Mutational analysis of a minibinder against a TumE family protein

Target, a toxin-antitoxin system TumE family protein from Cyanophyceae (possibly a single domain): MIGDIFGLTLVNNDFLEIAESFTMIEGHFVTLGYRYQWMDEQKKILRKRWDNVPHFPNLSNFPHHVHIIEESNVEPSKSRNILELIELIEKELGL

Starting minibinder, 85 residues: MALILDANNREREINDDGDLIEVVTEVDDDRVTVTATIIRPDGSTSTLTGSGDVDDDRIELELVQVRVDADGNRVTTNLRLRRIR

In silico complex, binder last:
Amino acid sequence: MIGDIFGLTLVNNDFLEIAESFTMIEGHFVTLGYRYQWMDEQKKILRKRWDNVPHFPNLSNFPHHVHIIEESNVEPSKSRNILELIELIEKELGL
Amino acid sequence: MALILDANNREREINDDGDLIEVVTEVDDDRVTVTATIIRPDGSTSTLTGSGDVDDDRIELELVQVRVDADGNRVTTNLRLRRIR
Repeated sequence: MIGDIFGLTLVNNDFLEIAESFTMIEGHFVTLGYRYQWMDEQKKILRKRWDNVPHFPNLSNFPHHVHIIEESNVEPSKSRNILELIELIEKELGL
Repeated sequence: MALILDANNREREINDDGDLIEVVTEVDDDRVTVTATIIRPDGSTSTLTGSGDVDDDRIELELVQVRVDADGNRVTTNLRLRRIR
């Protein structure tokens, strides 16, 4: 298992933390776990966090879910890669 | 799909919405180049490109995103990516 953590500064200076773990299958890296955390510039306000930790088995698309503003506000989410997520965030920001 | 910035890599997938997604990472002599593309069924695209150094403690890339909607309208944005760990 291999993993890495990156930070992406968005156009409005919000911050997206990108943590992934992955393995190699048939010569390709495959994501096993992820945590994508969208915050304000100062990293004090959570806007959304997408992760696949299997805490919510009754939500659709288990184990994928999104926390919105507060940790306890959880909704189902489909699995997204970083490229899809950047576009989703930019659309939410009106960009 | 994994974000790989310190090794040569090519990932291609079609997601549940029918989008074609491709990410190519090329590393040459401590220099990384990343090209990532989403092509949607309606013909819209998003392309993310950038380059930088792959030094063992630091990866820092200036990324240029070009989005083209189905009508051909183009928007260019700049992002900054760096390794935290």

The site spanned the target's edge strand around Ile5 to Thr9, the aromatic residues Phe22 and Phe29, and a helix presenting Leu83 and Ile86 among Glu84, Glu87 and Glu90. The binder's last strand paired with the edge strand, its sheet covered the helix, and its N-terminal loop lay against the aromatics.

All structures and binding changes were computed, and none was measured experimentally. Each design was made from and compared with the template, the best design up to that point. Mutations always refer to the binder.

1. Arg40Asn was predicted to bind more weakly and was discarded. In the binder's third strand, Arg40 had formed a salt bridge with target Glu87, which the short, neutral asparagine hardly reached. Binder Asp19 also came near Glu87, so the design probably suffered from trading attraction for repulsion.

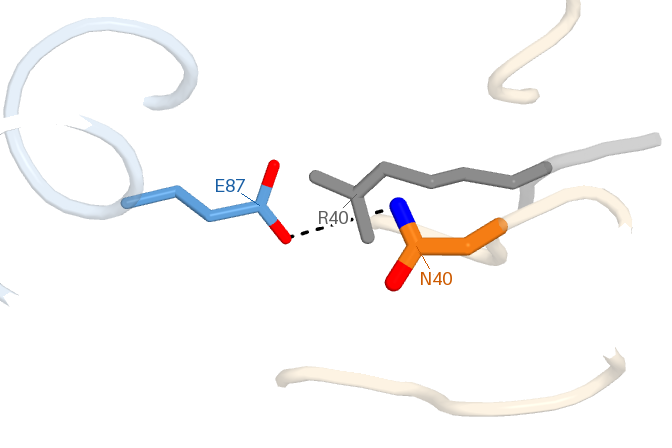
Arg40Asn beside target Glu87, with the old side chain in gray, the new one in orange and target residues in blue. Here and below, any dashes link polar atoms that lie close in one sampled model; the text goes by what most predictions agree on, which may be fewer bonds.

2. Gln65His ranked better and became the template. Histidine, in the fifth strand, kept glutamine's hydrogen bond to target Glu90 and added packing against Ile86, Glu87 and Glu90. Binder Thr77 also gained a hydrogen bond to Glu90. A polar ring plausibly suited this surface by covering the helix while still offering a hydrogen bond.

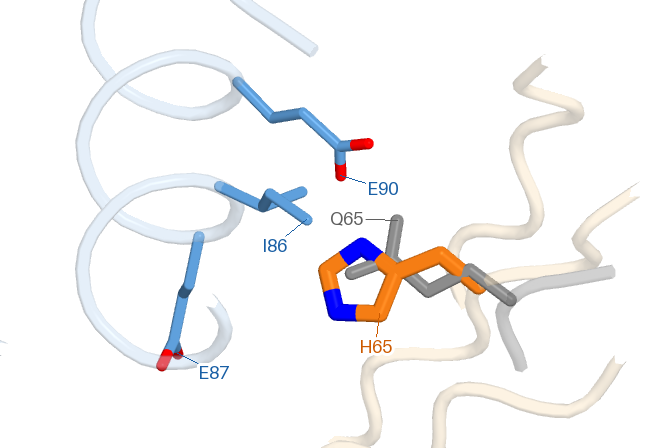
Gln65His with target Ile86, Glu87 and Glu90.

3. Thr37Asp left predicted affinity about the same and was not kept. This third-strand threonine had only grazed target Leu83, and aspartate made no persistent contact, suggesting that the added charge lay outside the interface.

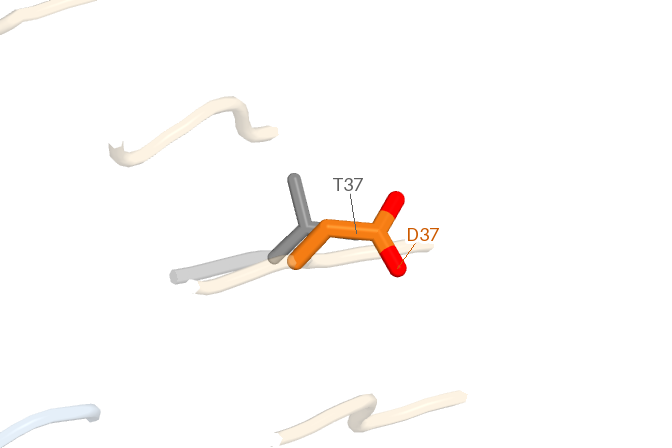
Thr37Asp, with no target residue close enough to draw.

4. Arg80Gln ranked level with the template, which was retained. Glutamine lost arginine's packing on target Thr9 but preserved the backbone hydrogen bond to it. The strand pairing here apparently needed little from the side chain.

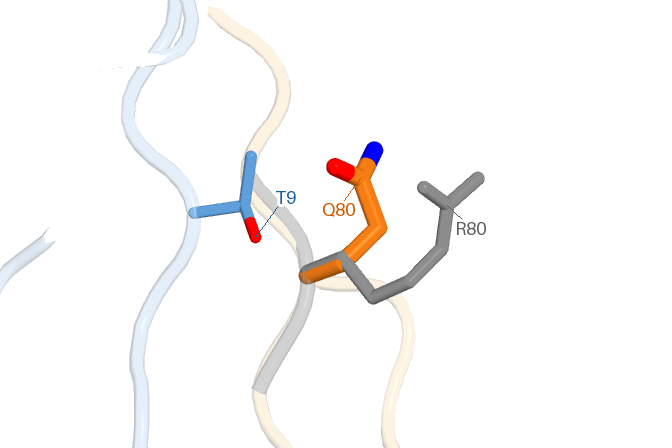
Arg80Gln with target Thr9.

5. Ile84Leu was expected neither to help nor to hurt and was set aside. Near the end of the last strand, both isomers bonded to the backbone of target Ile5 and packed against Ile5, Phe6, Gly7 and Phe15. This hydrophobic patch seemed to accept either shape.

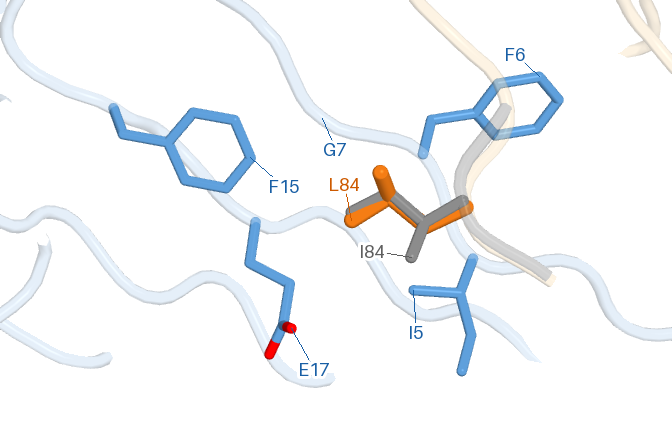
Ile84Leu with target Ile5, Phe6, Gly7, Phe15 and Glu17.

6. Leu63Phe made no appreciable difference to predicted binding and was dropped. Leucine, in the fifth strand, had just brushed target Leu8, and the larger ring found no steady partner on the target.

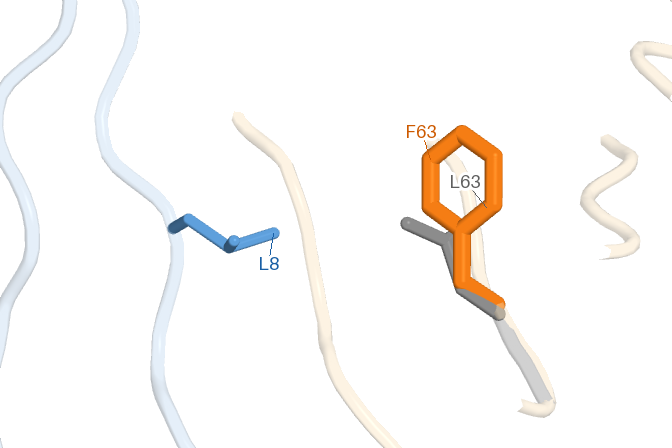
Leu63Phe near target Leu8.

7. Val23Ile ranked about the same, so valine stayed. The second-strand contact with target Leu83 disappeared, while binder Met1 and Asn9 gained packing on target Asn81 and Phe29. Either the lost contact mattered little or shifts elsewhere offset it.

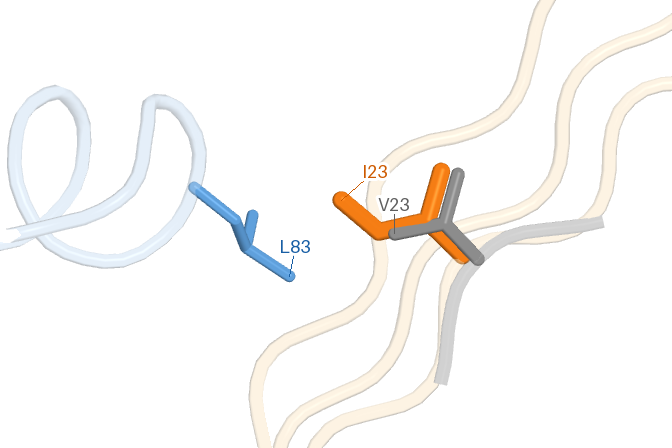
Val23Ile near target Leu83.

8. Asp56Gly had essentially no effect on predicted affinity and was not adopted. Neither residue held a contact with the target, which probably explains why removing a charge from this loop went unrewarded.

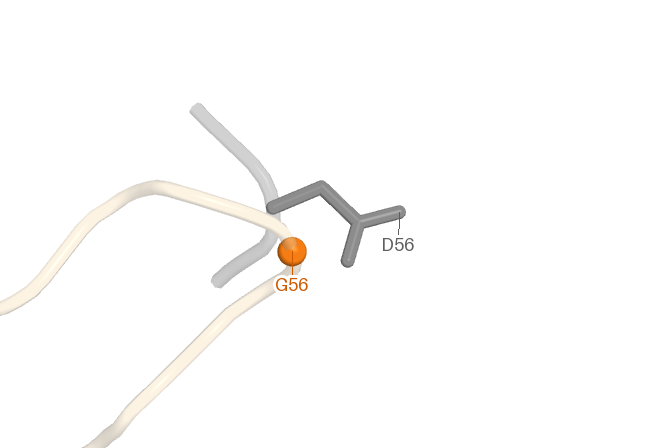
Asp56Gly, with no target residue within drawing range.

9. Ala2Val+Ser46Ile was predicted to bind more tightly, and both mutations were carried forward. Valine, in the N-terminal loop, packed on target Phe22 and Phe29 as alanine had. In the fourth strand, isoleucine replaced serine's hydrogen bond to target Glu87 with packing against Leu83, Glu84 and Glu87. Binder His65 also exchanged its hydrogen bond to Glu90 for one to the Leu83 backbone. Greater nonpolar coverage was a plausible cause, but neither mutation was tested alone.

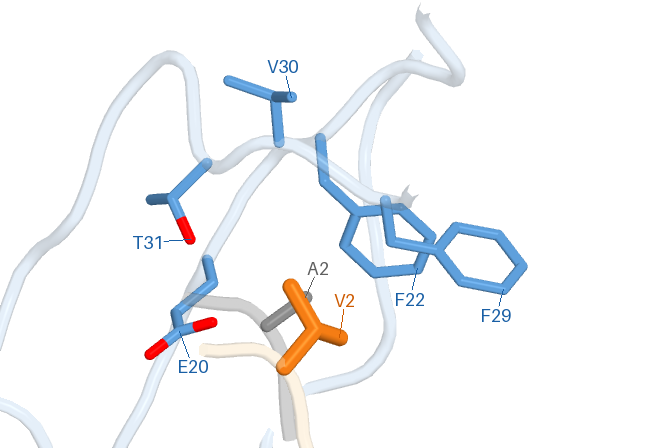
Ala2Val with target Glu20, Phe22, Phe29, Val30 and Thr31.

10. Arg80Phe ranked alongside the new template and was not kept. Like glutamine before it, phenylalanine maintained the backbone hydrogen bond to target Thr9 without packing on it. Charged, polar and aromatic residues thus all appeared acceptable here.

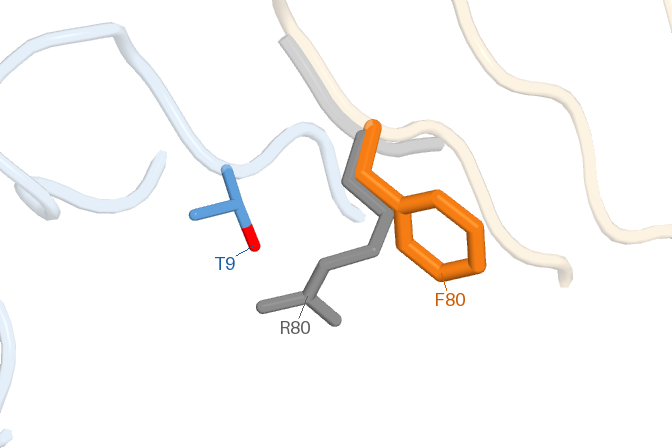
Arg80Phe with target Thr9.

11. Arg10Thr brought no clear change in predicted binding, and the template stood. Neither side chain at this first-strand position engaged the target consistently, so the lost positive charge presumably had no partner there.

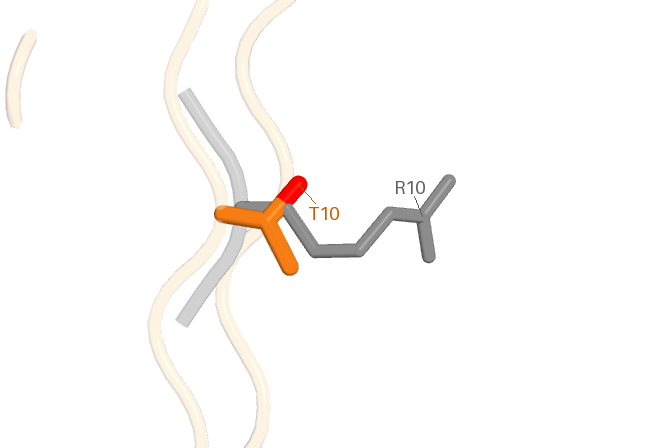
Arg10Thr, with no target residue near enough to show.

12. His65Tyr was expected to bind about as well, and histidine was retained. Histidine had bonded to the backbone of target Leu83 and packed on Ile86 and Glu87. Tyrosine bonded to the backbone of Leu83 and Glu87 and packed on Leu83, Ile86 and Glu90. Either polar ring seemed able to fill this role.

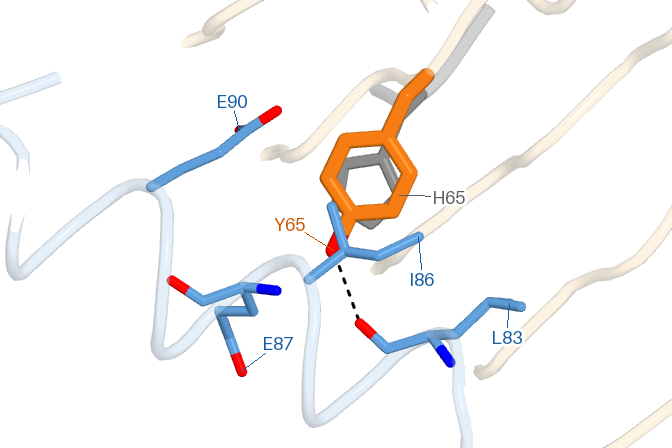
His65Tyr with target Leu83, Ile86, Glu87 and Glu90.

13. Arg82Lys did not noticeably alter the ranking and was not taken forward. The backbone hydrogen bond to target Gly7 persisted. Unlike arginine, lysine did not sit close to the like charge of target Lys43, but that repulsion was apparently minor.

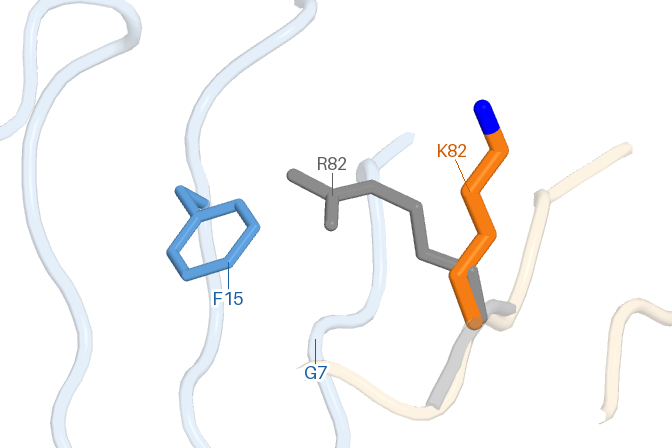
Arg82Lys with target Gly7 and Phe15.

14. Ile38Leu gave a similar predicted affinity, so isoleucine remained. Leucine kept the third strand's packing on target Glu84 but lost that on Leu83. Binder neighbors such as Ile46 and Leu48 may have covered Leu83 sufficiently.

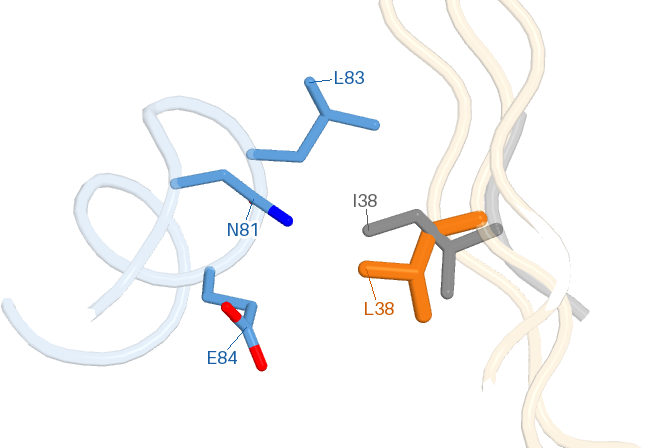
Ile38Leu with target Asn81, Leu83 and Glu84.

15. Glu11Gln had a higher predicted affinity and became the template. In the first strand, glutamate had hydrogen-bonded to target His28, whereas glutamine packed on Phe29. The N-terminal loop also engaged more closely: binder Met1 and Leu3 formed backbone hydrogen bonds with target Thr31 and Glu20, and Leu3 packed on target Phe6. A neutral amide may have been easier to place against an aromatic ring on this acidic target.

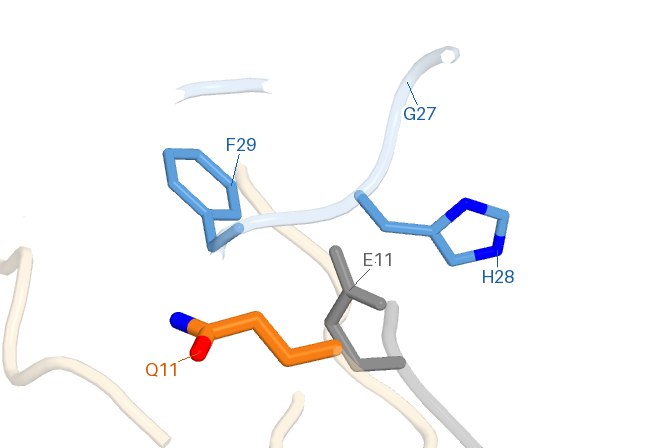
Glu11Gln with target Gly27, His28 and Phe29.

16. Leu79Ser+Arg82Lys ranked worse and was rejected. In the last strand, Leu79 had packed against target Leu8, Leu10 and Ile86, but serine reached only Leu8. Lysine kept the backbone bond to target Gly7, and the N-terminal contacts gained in design 15 were lost. Because Arg82Lys alone had been neutral on the previous template, the likelier cause was the small, polar serine leaving a hydrophobic patch uncovered.

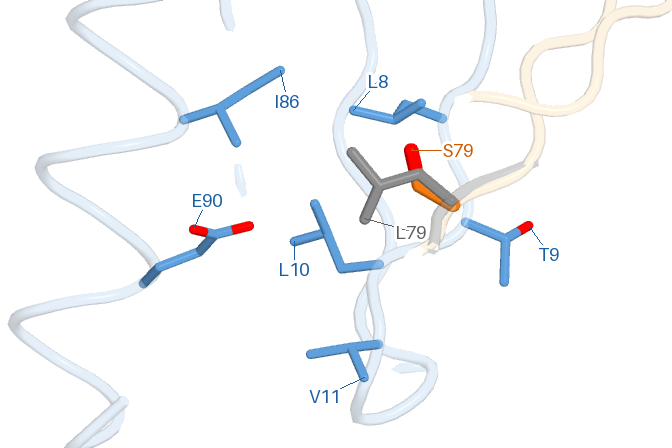
Leu79Ser with target Leu8, Thr9, Leu10, Val11, Ile86 and Glu90.

The best design overall was design 15, carrying Ala2Val+Glu11Gln+Ser46Ile+Gln65His. It ranked far better than the starting binder, and its interface was predicted with confidence.

Final sequence: MVLILDANNRQREINDDGDLIEVVTEVDDDRVTVTATIIRPDGSTITLTGSGDVDDDRIELELVHVRVDADGNRVTTNLRLRRIR

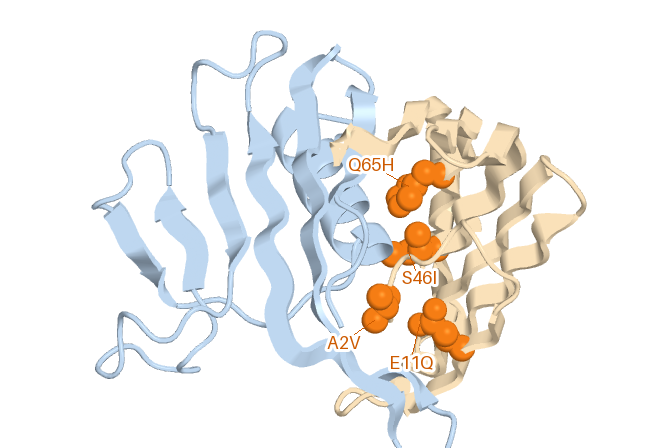
The final complex, with the target in pale blue, the binder in pale orange and side chains that differ from the start as orange spheres.

On the target's edge strand, the predictions favored backbone pairing through binder positions 80, 82 and 84, supported by hydrophobic side chains: leucine at 79 against target Leu8, Leu10 and Ile86, and isoleucine or leucine at 84 against target Phe6 and Phe15. Positions 80 and 82 tolerated the side chains tried.

On the target's helix, they favored arginine at binder position 40 opposite Glu87 and a polar ring, histidine or tyrosine, at 65. Near target Phe29, glutamine was preferred to glutamate at binder position 11. Isoleucine at 46 over target Leu83 and valine at 2 against target Phe22 were favored as a pair.

The changes to avoid were giving up the salt bridge at binder position 40 and, most likely, placing a small polar residue at 79. Mutations at positions with little or no target contact (10, 37, 56 and 63) offered no predicted gain.